A tyrosine on one of the target's strands was the landmark of this site, where a helix, a loop and a strand of the binder all met. The target was the AB hydrolase-1 domain of the haloalkane dehalogenase from Bradyrhizobium diazoefficiens, and the binder was a 64-residue minibinder. Every complex here was modeled, and every outcome was predicted from those models rather than measured.

Target sequence: PVVLFLHGNPTSSHIWRNILPLVSPVAHCIAPDLIGFGQSGKPDIAYRFFDHVRYLDAFIEQRGVTSAYLVAQDWGTALAFHLAARRPDFVRGLAFMEFIRPMPTWQDFHH

Starting binder: SDEELARPEPHTFTNRYRDADGRLVRDRFTLRVSPVMAAIIEARLAESERLHPNRPAIIHVVER

Structure prediction before any mutation:
Amino acid sequence: PVVLFLHGNPTSSHIWRNILPLVSPVAHCIAPDLIGFGQSGKPDIAYRFFDHVRYLDAFIEQRGVTSAYLVAQDWGTALAFHLAARRPDFVRGLAFMEFIRPMPTWQDFHH
Amino acid sequence: SDEELARPEPHTFTNRYRDADGRLVRDRFTLRVSPVMAAIIEARLAESERLHPNRPAIIHVVER
């Protein structure tokens, strides 16, 4: 099985460094660096959400992944829910941490 | 096999943290999850204990 790790803002795939070794014995782990999420916490990152959707879709297609478990944090959680809504047969399971800080809906970022 | 790694089974986890009094808490819970999801949950619990030893891990999981 495949596990896809989706980091948030302003992080990178580096946040998974202590988690990957514990999951890799039972799954093929993939942790892409999403362009813009790991660069800065600029207020306009919400306008880039669909760029990340396109990048992620292309990444998945190029790797030949047909289904995966998703592990997500922060903005990566929004990408994961968006992917699950569009491709329910792709997502085998989803795990995310609930931080006490509320995260706006993706629609709020587009207004 | 991929099917065996996807089959849900009972897994018992322990959420470890120190409360406000400094007392070690070991909060056990059981979920029916696949072996893959169980590995993910265990990894997240361990990371939470390492990074935030004074609060419980909060993890949400959904599995098809």

At the start, the binder's helix 2 lay across a hydrophobic target surface that included I19, V23 and V71, next to that tyrosine, Y69. Binder strand 3 paired with the backbone of target L94 and F96, while helix 1 reached target P1 and R92. Each binder mutant was built on and compared with the baseline, meaning the best design up to that point.

The first mutant was T14E+R55G+I58V. Binder T14 and R55 had no steady target contacts, and I58 on strand 3 only grazed target F96, M97 and E98. The mutant probably ranked lower and was not kept. The valine packed against target M97, E98 and F99 and made a backbone hydrogen bond with E98, while binder E63 lost its hydrogen bond to target Y69. These mixed changes offered no clear explanation.

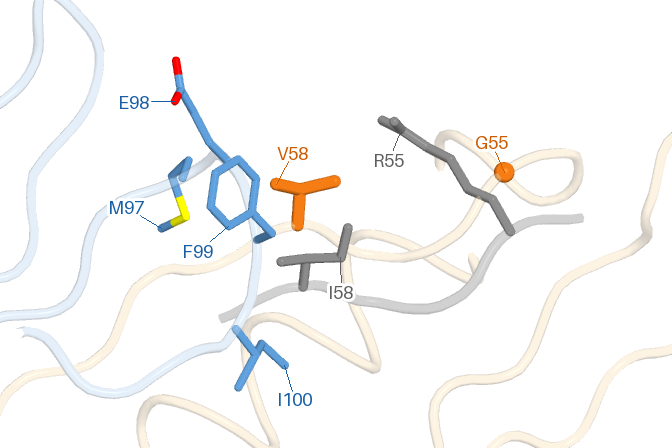
I58V and R55G near target M97, E98, F99 and I100, with old side chains in gray, new ones in orange and target residues in blue. The close-ups each come from a single predicted structure, whose polar contacts are dashed; only those that persist from model to model count as bonds in the text.

V62M changed a strand 3 residue that made a backbone hydrogen bond with target L94. The ranking was essentially unchanged, so the baseline stayed. Methionine kept that bond and added packing against target F81, L94, T105 and W106, apparently for no net benefit.

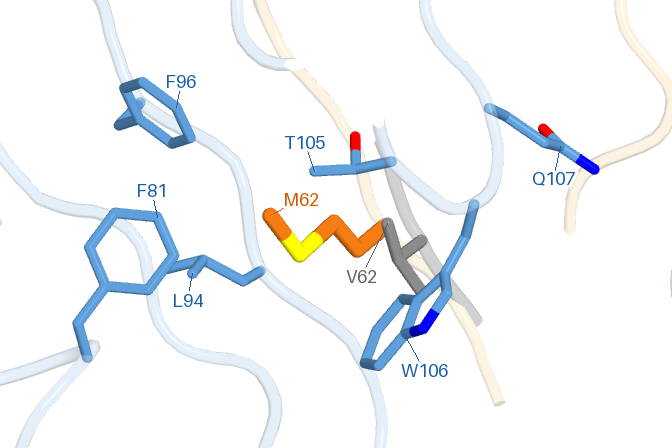
V62M with target F81, L94, F96, T105 and W106.

L5A shortened a helix 1 leucine that rested against target P1 and V26. This was predicted to stabilize the complex, and it became the baseline. Alanine had no steady target contact, but binder V36 now reached target A27. Removing the leucine may have let helix 2 settle more comfortably.

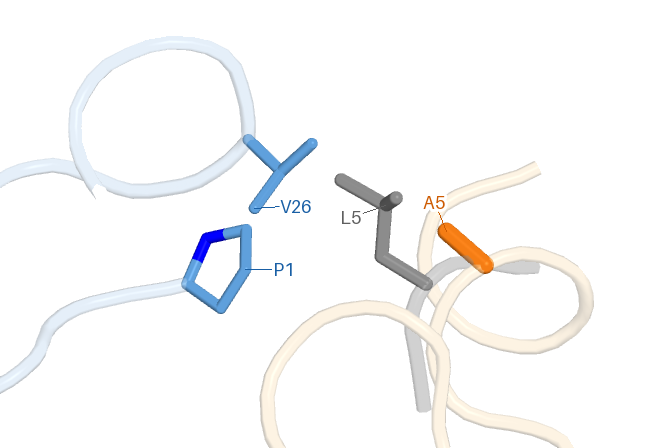
L5A beside target P1 and V26.

A43V+R44K+I59M altered two helix 2 residues, the alanine against target I19 and L22 and the arginine against M97, plus a strand 3 isoleucine that brushed target F96 and M97. It ranked far lower and was discarded. The binder could no longer be placed reliably. A branched valine may have crowded the alanine's space, though no substitution was tested alone.

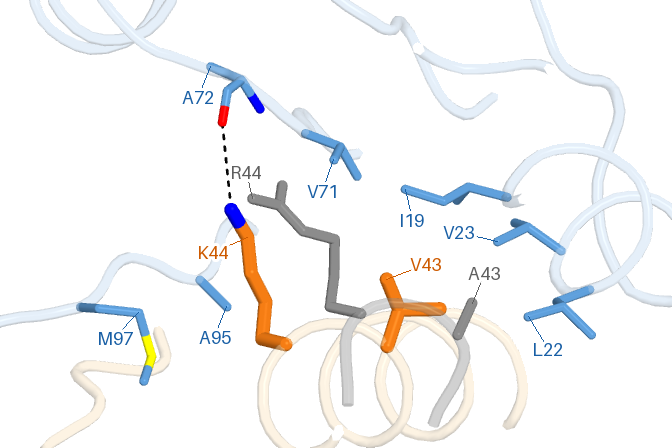
R44K and A43V with target I19, L22, V23, V71 and M97.

In E47N+H60L+R64L, the helix 2 glutamate had touched target N18 and I19, and the strand 3 histidine target F96 and E98. The terminal arginine had hydrogen-bonded to the target P88 backbone, formed a salt bridge with D89 and lain against V91 and R92. The mutant ranked lower and was dropped. Backbone pairing survived, but these positions lost their contacts with target N18, P88, D89 and E98, any of which might have mattered.

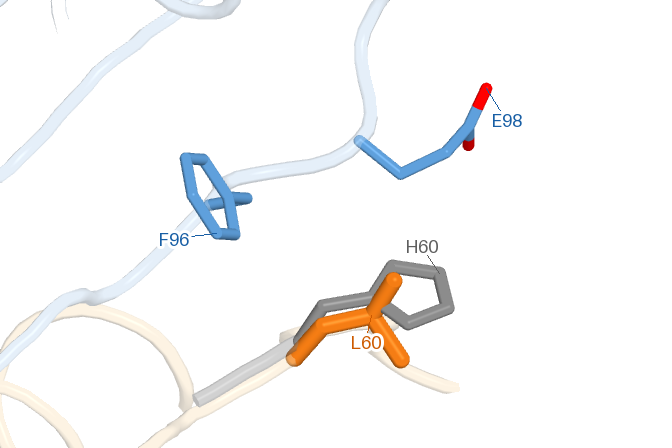
H60L beside target F96 and E98.

E47T+R55I+H60N replaced the same glutamate by target N18 and I19 and the histidine by F96 and E98, along with a loop arginine that had no steady partner. It ranked about level, leaving the baseline in place. In a shifted pose, threonine still touched target I19 and asparagine still paired with F96. A backbone bond needs no particular side chain, which may explain the tolerance.

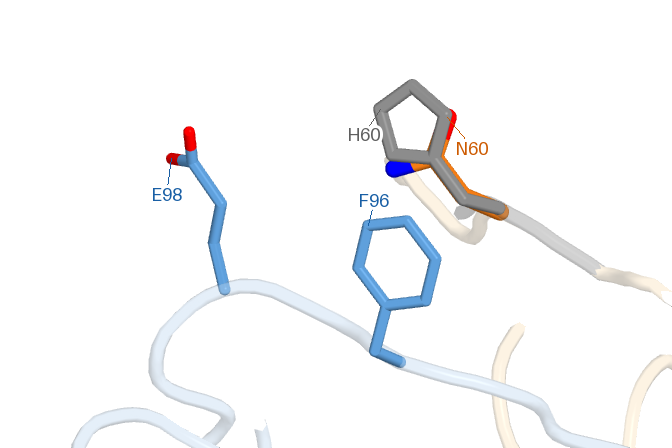
H60N beside target F96 and E98.

S34W+M37Y+I40F put aromatics at three nearby positions. The loop serine had hydrogen-bonded to target Y69, while on helix 2 the methionine lay against target Y69 and G93 and the isoleucine against V3, V23 and V71. The combination was predicted to destabilize the complex severely and was rejected. The tyrosine found hydrogen bonds to the target backbone, but the binder moved, and the phenylalanine faced target I19, V71 and A95. The rings were probably too bulky, together, for the original fit.

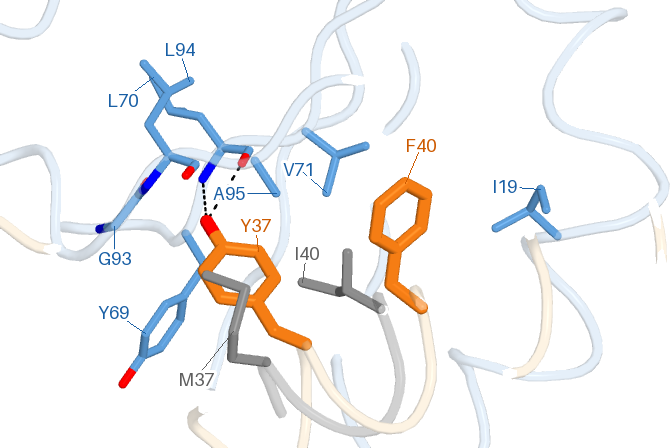
M37Y and I40F with target I19, Y69, V71, G93 and A95.

A6D+E47A+R64I changed a helix 1 alanine that skimmed target Y69 and R92, the glutamate by target N18 and I19, and the arginine bridged to target D89. Predicted stability hardly moved, and the baseline was retained. The pose shifted, with aspartate hydrogen-bonding to target Y69 and forming a salt bridge with R92, and isoleucine touching target V91 and L94. Those gains may have offset the contacts given up at binder positions 47 and 64.

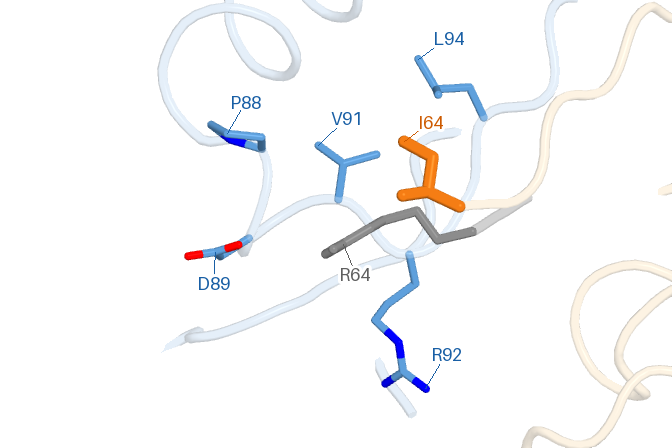
R64I with target P88, D89, V91, R92 and L94.

In V36R+E47N+R64W, the helix 2 valine had nestled among target P1, A27 and Y69, while the glutamate and arginine held the contacts just described. The mutant fell far down the ranking and was set aside. No trustworthy pose emerged. A long, charged side chain in the valine's hydrophobic niche was a plausible cause, although the other substitutions could have contributed.

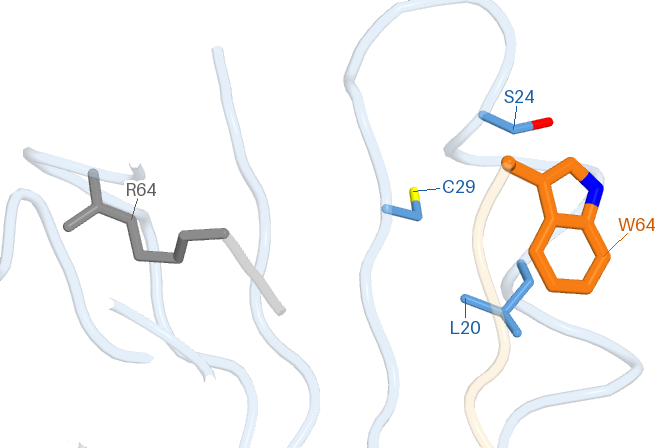
R64W with target L20, S24 and C29, the old binder superimposed on the new pose.

A39V enlarged a helix 2 alanine at the fringe of target L22, V23 and V26. It ranked much the same and was not adopted. Valine packed against target V23 and V26, while binder E63 lost contact with target Y69. This position seemed to have room for a slightly larger group without needing one.

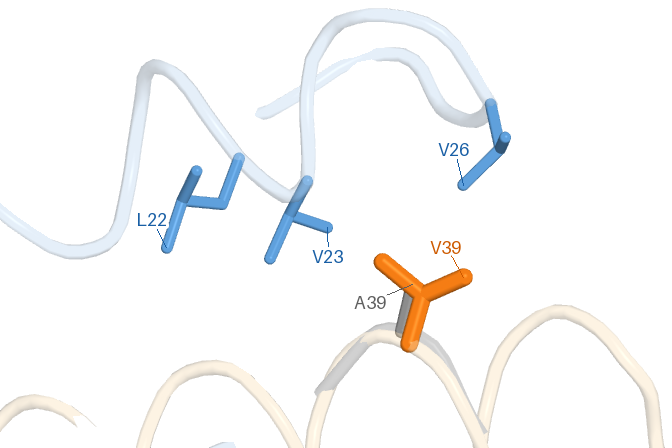
A39V beside target L22, V23 and V26.

I58H+E63G+R64D replaced strand 3 residues touching target E98 and Y69, respectively, and the arginine paired with target D89. The predicted effect was neutral, so the baseline stood. The binder shifted, histidine and glycine made only glancing contacts, and aspartate hydrogen-bonded to target Y69 while keeping the backbone bond to R92. The terminal salt bridge therefore appeared dispensable.

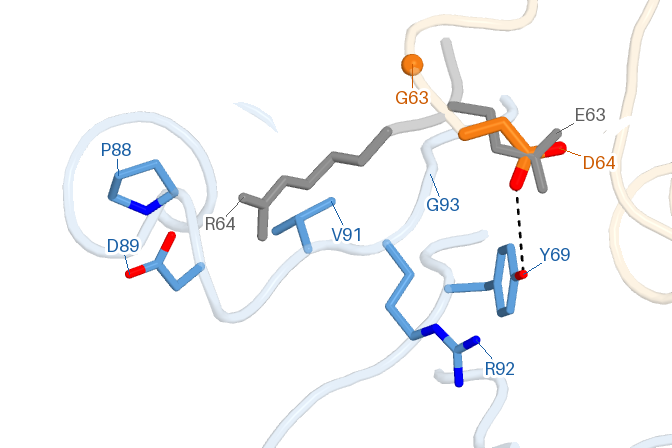
R64D and E63G with target Y69, D89, R92 and G93.

A43I+R55W+H60R changed the alanine facing target I19 and L22, the free loop arginine, and the histidine against target F96 and E98. A large destabilization was predicted, and the mutant was abandoned. Its placement was too uncertain to assign contacts. As with A43V, a branched residue at position 43 accompanied a steep drop, suggesting a tight space without proving it.

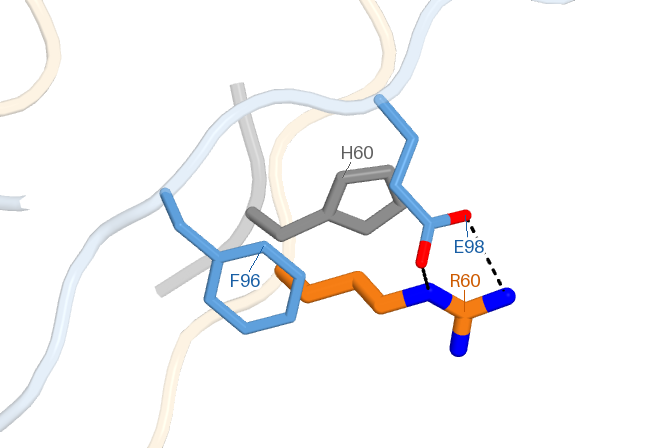
H60R beside target F96 and E98.

In A6E+H52Q+I58N, the alanine had lightly touched target Y69 and R92, the loop histidine had no steady partner, and the isoleucine lay against target E98. This mutant ranked higher, and all three substitutions joined the baseline. Glutamate packed against target P1 and Y69, hydrogen-bonded to Y69 and formed a salt bridge with R92. Glutamine reached target I100, and asparagine bonded to the target E98 backbone. An acid plausibly suited the spot beside target R92, but A6D had made similar bonds in a neutral mutant, so the credit could not be assigned.

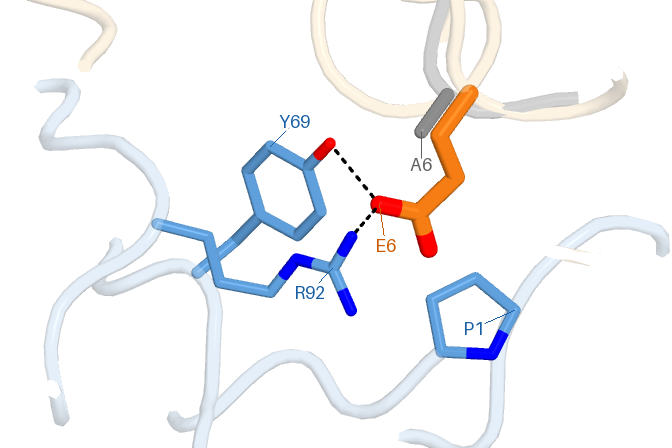
A6E with target P1, Y69 and R92.

R64Q replaced the terminal arginine, which in this baseline lay against target R92 and paired with its backbone. The ranking held steady, and arginine stayed. Glutamine preserved both contacts and added a hydrogen bond to the target V91 backbone, again suggesting that positive charge was optional here.

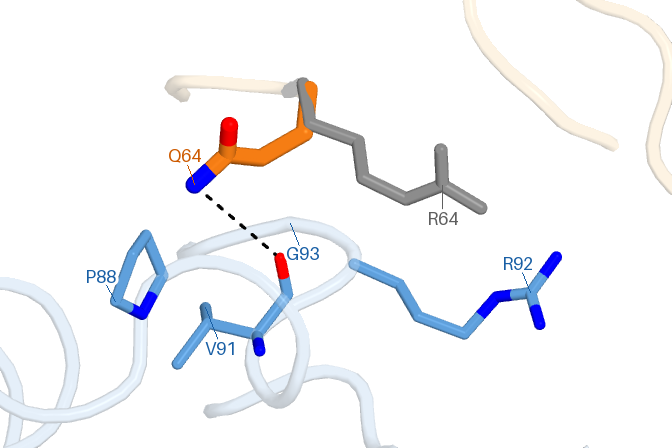
R64Q with target P88, V91, R92 and G93, the old binder superimposed on the new pose.

Q52V changed the loop glutamine resting on target I100. No appreciable difference was predicted, and it was not carried forward. Valine touched the same residue, so the glutamine's amide probably contributed little.

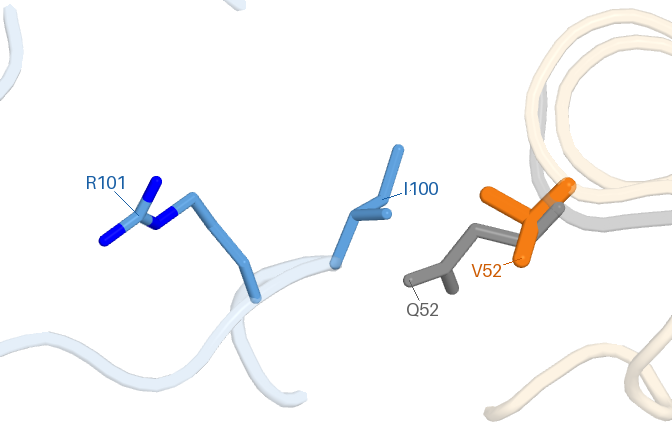
Q52V beside target I100 and R101.

M37Q+I40Y+R50T lay entirely in helix 2. Methionine had touched target Y69, G93 and L94, isoleucine had sat among target V3, V23 and V71, and arginine had hydrogen-bonded to target N18. The mutant ranked far below the baseline and was dropped. Modeling gave no dependable arrangement. Burying polar groups against hydrophobic residues is costly, and both aromatics tried at position 40 may have been too large.

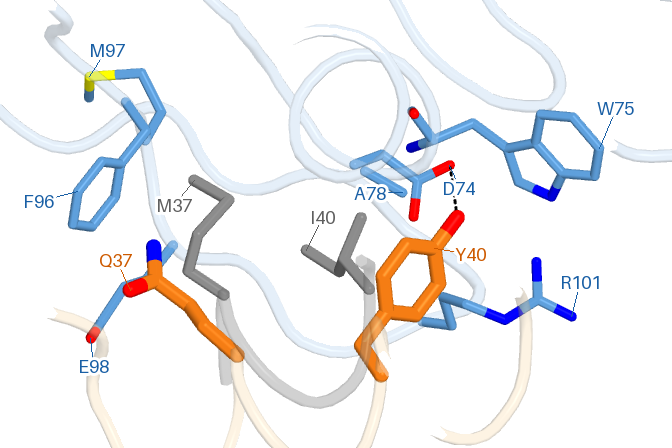
I40Y and M37Q with target D74, W75, F96, M97 and E98, the old binder superimposed on the new pose.

T30R+P35R+R44L changed a strand 2 threonine and a helix 2 proline, neither in steady contact with the target, and an arginine that touched target M97 and I100 and bonded to the E98 backbone. It was predicted to stabilize the complex and became the baseline. Leucine kept the contact with target M97, binder R30 had no steady partner, and R35 only brushed target V26. Leucine may have suited the hydrophobic surroundings better than a charged group, and replacing proline may have affected the helix, but these effects were not separated.

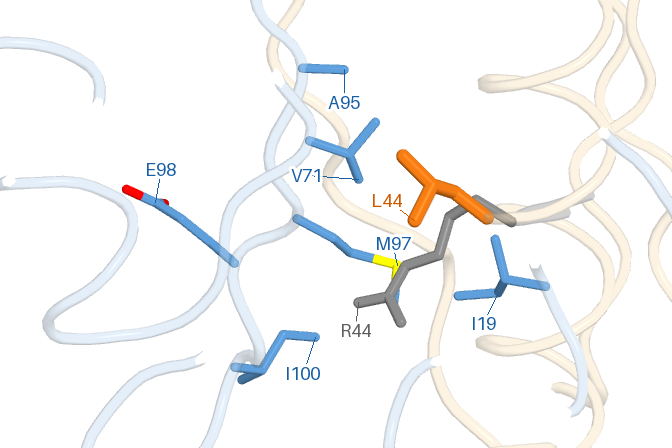
R44L with target I19, V71, A95, M97, E98 and I100.

In S48W+H60V+R64W, the helix 2 serine had touched target M97, the histidine had paired with target F96, and the arginine had bonded to the backbone of target P88 and R92. The mutant ranked lower and was not kept. Binder W48 spread over target M97, F99, W106 and F109, W64 covered target A84 and V91 through L94, and valine kept the strand pairing. The bond to target P88 disappeared, but neutral mutants had lacked it too, so the contacts did not explain the decline.

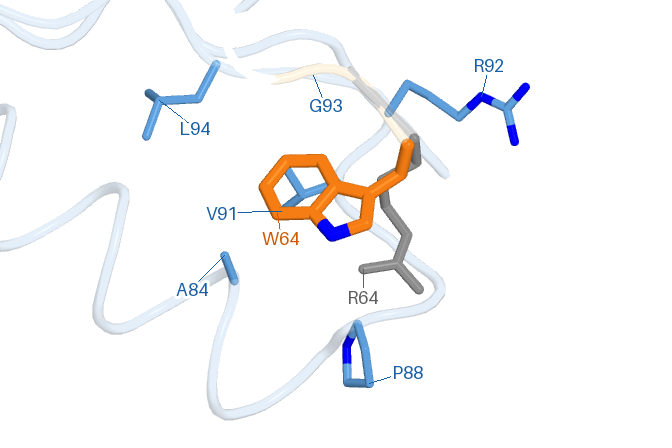
R64W with target A84, P88, V91, R92, G93 and L94.

S34G removed the loop hydroxyl that hydrogen-bonded to target Y69. A slight destabilization was predicted, so serine was retained. Glycine made no steady target contact. The missing bond, or a more flexible loop, could account for the small cost.

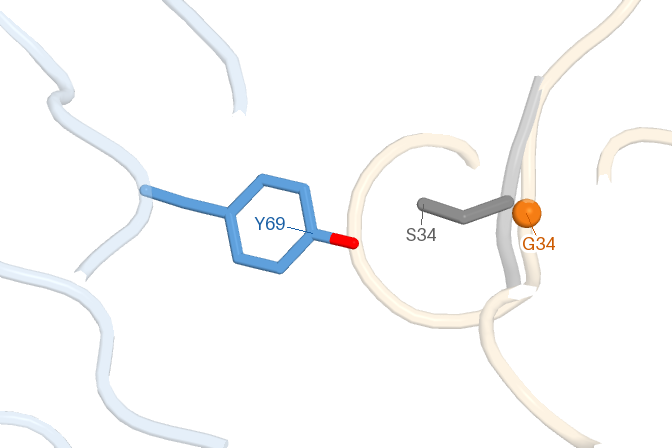
S34G beside target Y69.

The best design overall was the baseline reached with T30R+P35R+R44L, which also carried L5A and A6E+H52Q+I58N. It ranked far higher than the start, and its interface was modeled with confidence.

Final binder: SDEEAERPEPHTFTNRYRDADGRLVRDRFRLRVSRVMAAIIEALLAESERLQPNRPANIHVVER

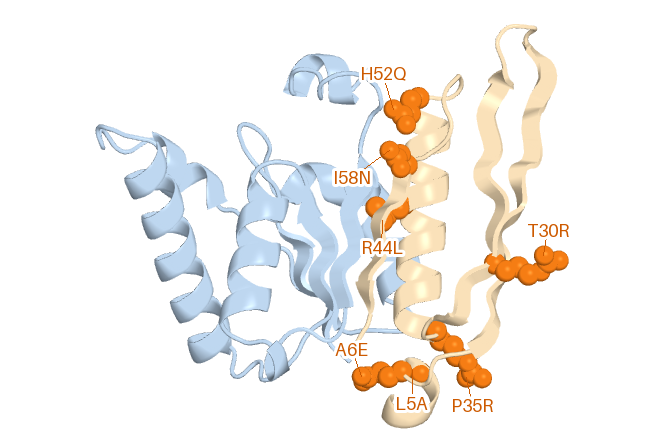
The whole final complex, with the target in pale blue, the binder in pale orange and side chains that differ from the start as orange spheres.

Taken together, the predictions favored a helix 2 face of small and medium hydrophobic side chains. Binder V36 and M37 sat against target Y69, I40 among target V3, V23 and V71, A43 against target I19 and L22, and L44 against target M97. Every steep drop involved a larger or more polar residue at binder position 36, 37, 40 or 43. Those were the changes to avoid, although each came with other substitutions.

Around that face, the models favored a small residue at binder position 5 and, mildly, a serine at 34 to bond with target Y69. An acid at 6 fitted beside target Y69 and R92, though its benefit was never isolated. Binder positions 60, 62 and 64 held target F96, L94 and R92 through backbone bonds and accepted varied side chains, but hydrophobic replacements at 60 and tryptophan at 64 appeared only in lower-ranked mutants. The predictions favored preserving that strand pairing and the close fit of the helix over adding bulk to gain contacts.